The target is a head-tail adaptor protein from Bacteroidales: MRAGLLTETIKIQKPVAVETKYSGKVTEYKDFITTKASVLHLSGSRRVSAGEIINDYSVRFVIRYYHKVTADMIIIHAGVKYRIHDINPEKSKQSLTITAEVINE

Our starting nanobody, numbered sequentially along its chain, is: EVQLVESGGGVVQPGGSLRLSCAASGFSVSTNGLYWYRQAAGIERELIASISTKDYTNYVDSVKGRFTISRDNSENTMYLQMNSLRAEDTGLYYCAAMLLRRGVWKFYWGQGTLVTVSS

The two are predicted to dock like this:
Amino acid sequence: MRAGLLTETIKIQKPVAVETKYSGKVTEYKDFITTKASVLHLSGSRRVSAGEIINDYSVRFVIRYYHKVTADMIIIHAGVKYRIHDINPEKSKQSLTITAEVINE
Amino acid sequence: EVQLVESGGGVVQPGGSLRLSCAASGFSVSTNGLYWYRQAAGIERELIASISTKDYTNYVDSVKGRFTISRDNSENTMYLQMNSLRAEDTGLYYCAAMLLRRGVWKFYWGQGTLVTVSS
Repeated sequence: MRAGLLTETIKIQKPVAVETKYSGKVTEYKDFITTKASVLHLSGSRRVSAGEIINDYSVRFVIRYYHKVTADMIIIHAGVKYRIHDINPEKSKQSLTITAEVINE
Repeated sequence: EVQLVESGGGVVQPGGSLRLSCAASGFSVSTNGLYWYRQAAGIERELIASISTKDYTNYVDSVKGRFTISRDNSENTMYLQMNSLRAEDTGLYYCAAMLLRRGVWKFYWGQGTLVTVSS
């Protein structure tokens, strides 16, 4: 992995389960890491599902393979939140490629 | 109201199979990230499988190749097919969804369904 290609700063947050008194179980997100990433914006689409307008905008983040990132985490880049679709480690380059989607941003 | 109800848990011998179901209401399984977690006694709940809105799937190494996450949009239900079960797969299995509500992302969890793998 060439460090010079990791020019963007991202924050990754992990879920922490919180029980509530209102029948639903809800998770708070807490900071996990802040790291450098390369960011490649992928094509997006706009669609309607169940009466909602959904913007499917995907981004590929590449980070160093130092951290255990799981699919239930979220990524924040430039104030925009992304949920994770896919995580692909690339051991030969010591990198982690994360495909993520913007939700309603 | 958002609800997730797991079913299909039970007692099975090692090497056996089970299919868990997660019936969703109050949101669509087609437009949200969906997740299966498990919790063994005395251990924190762990993510074991996920499926994205574009059908990307992720599995932890311990279940990869044995478990399959899927969804049926017409039934608004998510599934976990569990094959080649082992004693270490024993635990309470939860489905979950990540939803956007009032501009805030929240995870919603079901009550869990118990899977026991023993001879």

Every structure and outcome here is a computed prediction, with no binding measurement behind it.

## Round 1

We begin with G33S/W105F, which ranks better than the start and becomes the current lead. In the binder's CDR3, Trp105 lies against target Ile74, Arg83 and Ile103; the smaller Phe105 keeps Ile74 and meets Lys81 instead. In CDR1, Ser33 only grazes target Arg83, as the glycine does. Either swap could be responsible.

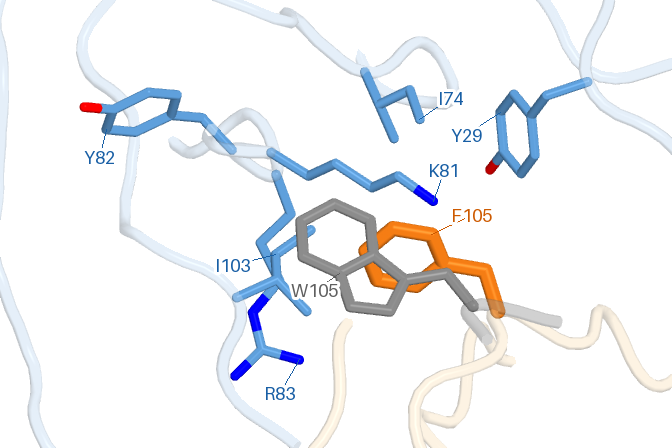
W105F near target Ile74, Lys81, Arg83 and Ile103, with the old side chain gray, the new one orange and the target's residues blue. Dashes in these pictures mark polar contacts in a single prediction; the description keeps to bonds found in a majority of the models.

## Round 2

F105V outperforms the current lead in silico, and we carry it forward. Val105 sits against target Tyr29 and Ile74, while binder Ser33 gains a hydrogen bond to target Arg83. A compact, branched side chain probably fits this hydrophobic patch better than a ring, letting its neighbors settle.

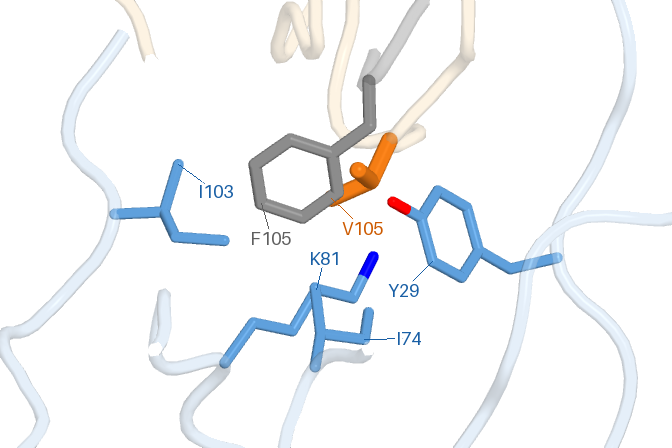
F105V among target Tyr29, Ile74, Lys81 and Ile103.

## Round 3

T53D/G103A ranks about the same, so the current lead stays. In CDR2, Asp53 turns threonine's packing against target Arg83 into a salt bridge. In CDR3, Ala103 loses glycine's backbone hydrogen bonds to target Lys81 and Glu105. The binder also shifts, and the gains and losses may cancel.

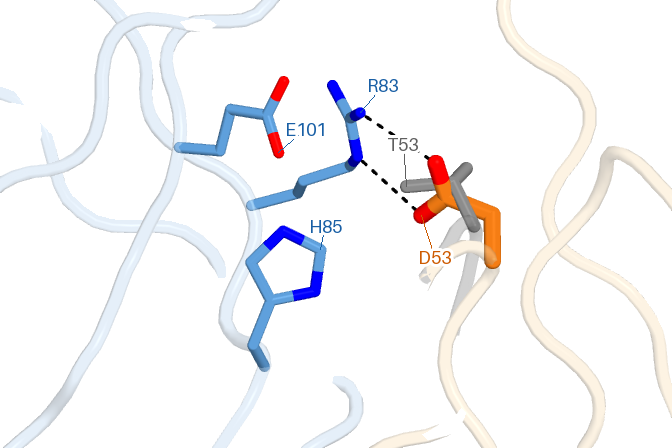
T53D beside target Arg83, His85 and Glu101.

## Round 4

With M98R/F107L, predicted binding is essentially unchanged, and neither CDR3 swap is kept. Arg98 retains methionine's contact with target Ile74 and adds Tyr29 and Arg83, but brings two positive charges together. Leu107 preserves the backbone hydrogen bond to target Thr27 and the contact with Pro15, while giving up phenylalanine's packing against Tyr29 and Asp72.

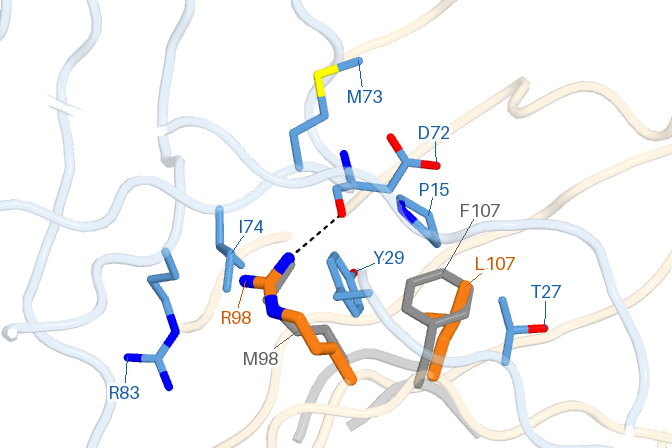
M98R/F107L with target Pro15, Thr27, Tyr29, Asp72, Ile74 and Arg83.

## Round 5

S33Y ranks far worse than the current lead. Tyr33 leans on target Arg83 and hydrogen-bonds to Glu101, but serine's bond to Arg83 disappears. Binder Ser52 also lets go of target His85, and binder Tyr35 loses its bond to target Ala71. The bulky ring seems to disturb the polar contacts around it.

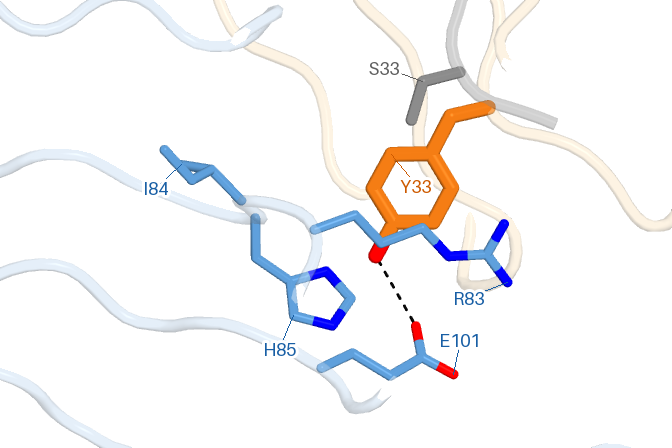
S33Y near target Arg83, His85 and Glu101.

## Round 6

The calculation strongly disfavors Y35D/L100H. In CDR1, Tyr35 rests on target Ala71 and Asp72, whereas Asp35 forms a salt bridge with target Arg83. The binder moves, and its framework residues Tyr37 and Leu47 lose Asp72. In CDR3, His100 stays near leucine's site, adding hydrogen bonds to target Ile103 and Glu105. Losing the hold on Asp72 plausibly outweighs these gains, though we cannot separate the swaps.

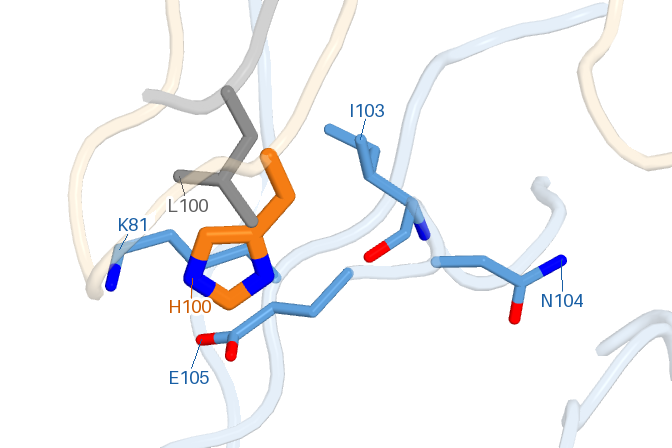
L100H beside target Lys81, Ile103, Asn104 and Glu105.

## Round 7

For V105W/K106F, predicted binding is much weaker. Trp105 touches target Ile103 and abandons valine's partners, Tyr29 and Ile74. Next along CDR3, Lys106 lies against target Val26, which Phe106 merely brushes. Both side chains gain rings yet lose established contacts, suggesting that shape matters more here than hydrophobic bulk.

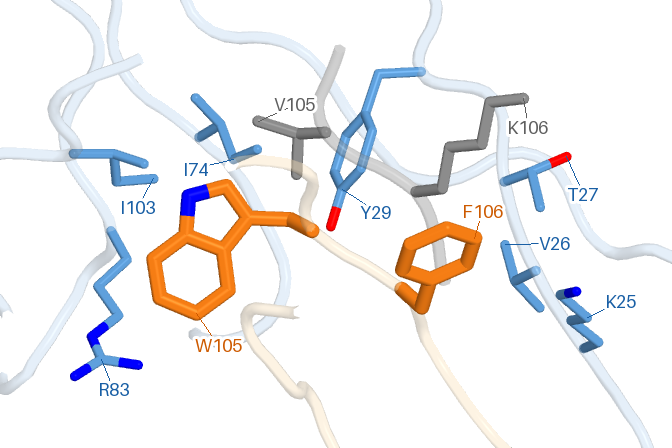
V105W/K106F with target Val26, Tyr29, Ile74 and Ile103.

## Round 8

S52L underperforms the current lead in silico. In CDR2, Ser52 both touches target His85 and hydrogen-bonds to it. Leucine stays in contact but has no hydroxyl to offer, and binder Lys54 also comes away from His85. A small polar residue appears to suit this spot.

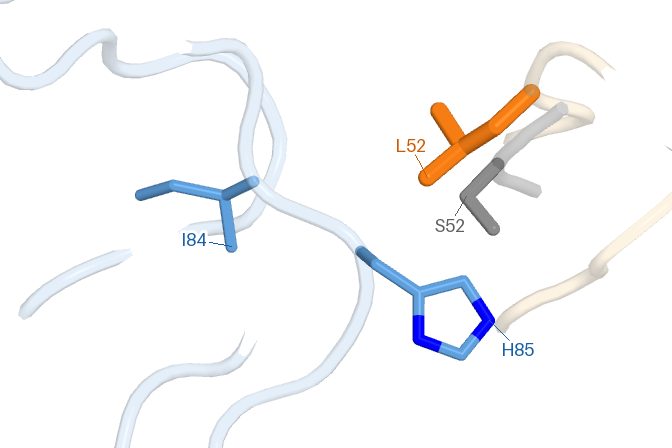
S52L next to target Ile84 and His85.

## Round 9

K106R is predicted to be tolerated, ranking level with the current lead, and is not kept. Arg106 maintains lysine's contact with target Val26 and adds a salt bridge to Glu28. That brings no evident benefit, perhaps because water competes well for charges on a surface loop.

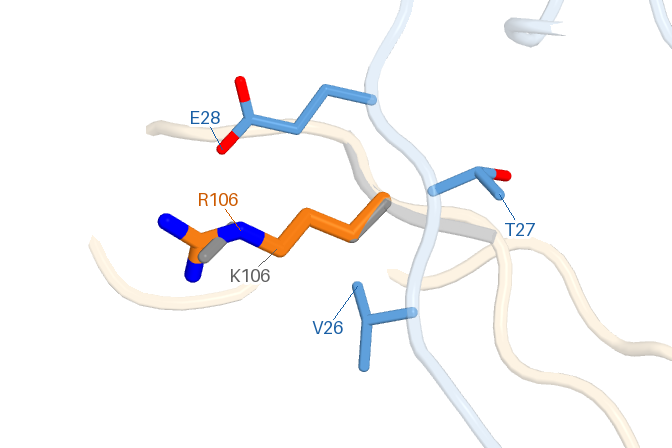
K106R beside target Val26, Thr27 and Glu28.

## Round 10

K106R/F107Y ranks worse. Arg106 still touches target Val26. Tyr107 keeps the backbone bond to target Thr27 and adds a hydrogen bond to the backbone of Asp72, but leaves Pro15. Binder Ser33 and Tyr35 also lose hydrogen bonds. Since K106R alone is neutral, accommodating tyrosine's hydroxyl is the likely cost.

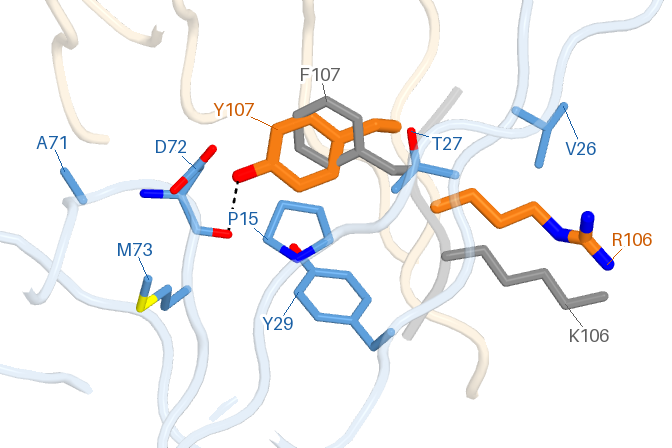
K106R/F107Y with target Pro15, Val26, Thr27, Tyr29 and Asp72.

## Round 11

T53Q/V104D is disfavored by the calculation. Where Thr53 simply rests against target Arg83, Gln53 hydrogen-bonds to both Arg83 and Glu101. In CDR3, Val104 skims target Lys81, while Asp104 finds no lasting partner, and binder Phe107 slips off target Pro15. These contacts do not clearly explain the decline or show which swap causes it.

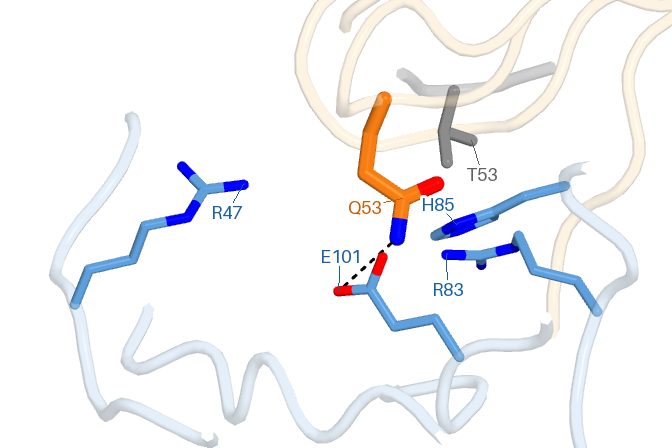
T53Q near target Arg83, His85 and Glu101.

## Round 12

Y35K is predicted to be severely damaging. Tyr35 covers target Ala71 and Asp72 and hydrogen-bonds to the Ala71 backbone; Lys35 hardly reaches Ala71 and makes no salt bridge with Asp72. The binder shifts, and its Tyr37 and Leu47 lose Asp72, as in round 6. Apparently neither charge can replace the tyrosine ring.

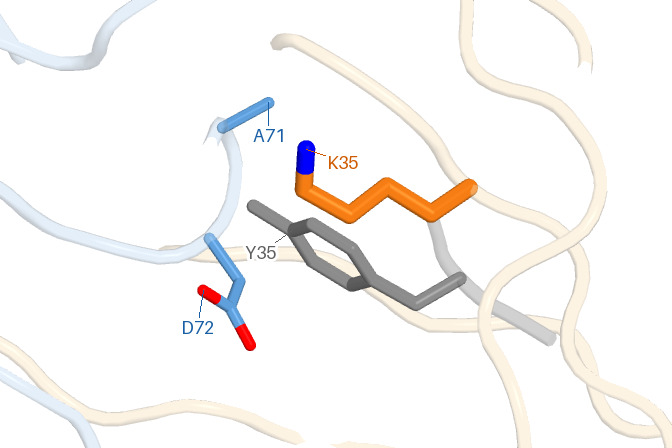
Y35K beside target Ala71 and Asp72.

## Round 13

With T53N, predicted binding is stronger, and this design becomes the current lead. Asn53 keeps threonine's packing against target Arg83 and adds a hydrogen bond to Glu101, while binder Met98 gains contact with target Arg83 and Ile103. The short amide may help by bonding without sacrificing packing. Gln53 also reaches Glu101, but V104D clouds that comparison.

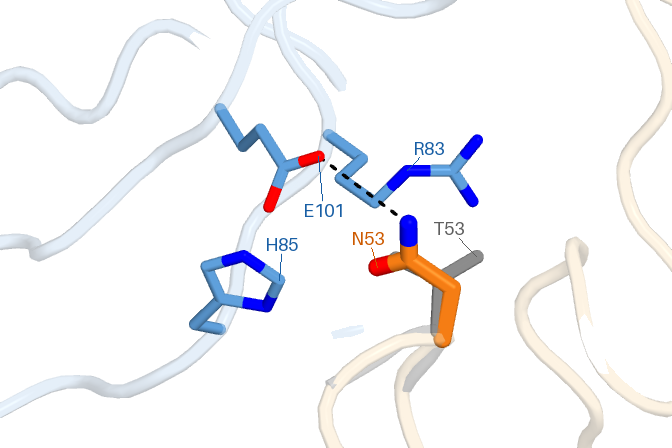
T53N among target Arg83, His85 and Glu101.

## Round 14

V105L ranks worse than the new lead. Leu105 still meets target Tyr29 and Ile74, but trades Lys81 for Ile103, and binder Gly103 loses its backbone bond to Lys81. Even one extra carbon, with different branching, may be enough to unsettle CDR3.

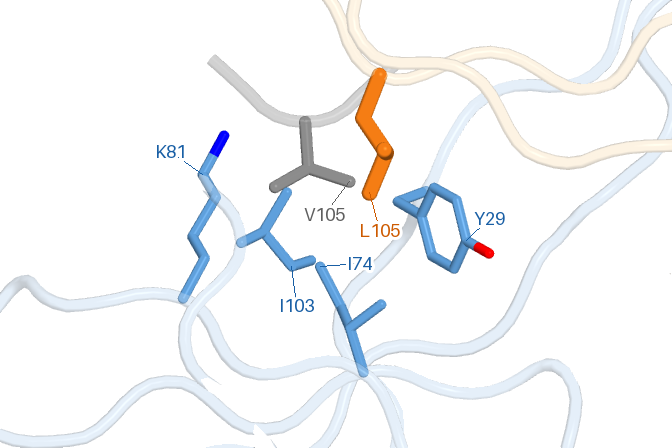
V105L with target Tyr29, Ile74, Lys81 and Ile103.

## Round 15

F107P underperforms in silico by a wide margin. Pro107 touches target Pro15, Thr27, Glu28 and Tyr29, but phenylalanine's contact with Asp72 and its backbone bond to Thr27 are gone. Proline has no backbone NH to donate and constrains the chain, which probably accounts for much of the damage.

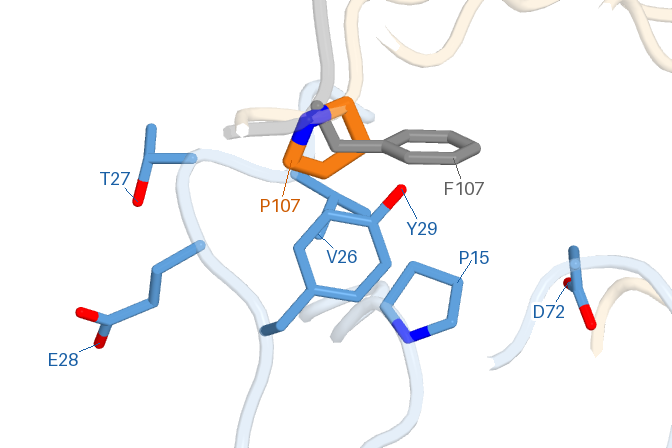
F107P near target Pro15, Thr27, Glu28, Tyr29 and Asp72.

## Round 16

R101K leaves the ranking about where it is and is not kept. In CDR3, Arg101 only just reaches target Glu105, and Lys101 has no consistent contact. Keeping the same charge at such a peripheral position presumably changes little.

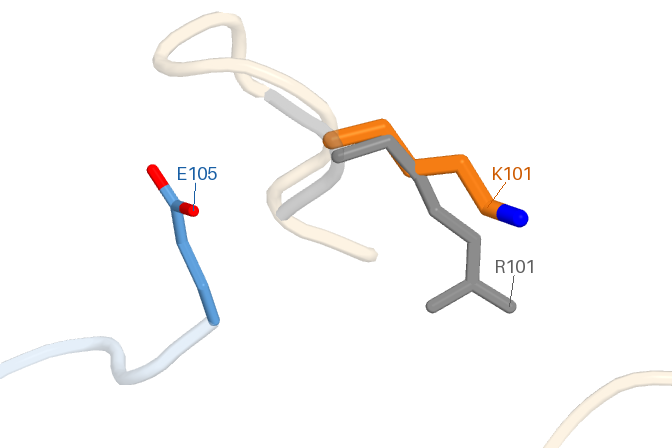
R101K near target Glu105.

## What the predictions favor

The best design overall carries G33S/T53N/W105V and ranks far better than the start: EVQLVESGGGVVQPGGSLRLSCAASGFSVSTNSLYWYRQAAGIERELIASISNKDYTNYVDSVKGRFTISRDNSENTMYLQMNSLRAEDTGLYYCAAMLLRRGVVKFYWGQGTLVTVSS

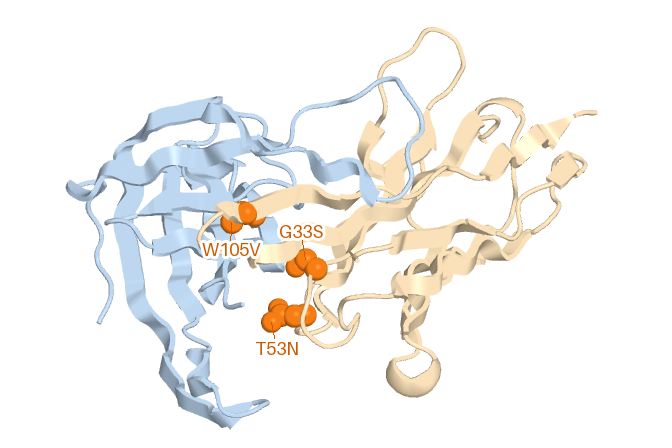
The final complex, with the target pale blue, the binder pale orange and the side chains changed by G33S/T53N/W105V as orange spheres.

In the binder's CDR3, the predictions favor closely fitted hydrophobic side chains: compact Val105 against target Tyr29 and Ile74, with Met98 and Leu100 extending the contact to target Ile103. Binder Phe107 covers target Pro15, Tyr29 and Asp72 while its backbone pairs with Thr27. Around target Asp72, they favor the binder's aromatic Tyr35, supported by Tyr37 and Leu47.

Facing target Arg83, His85 and Glu101, they favor small hydrogen-bonding residues on the binder: Ser33, Ser52 and Asn53, respectively. Binder positions 101 and 106 accept either lysine or arginine.

The predictions argue against bulk at binder positions 33 and 52, a charge at 35, anything larger than valine at 105, and proline or tyrosine at 107. No variant with a new salt bridge ranks better, so an added bond is best judged alongside the contacts it displaces.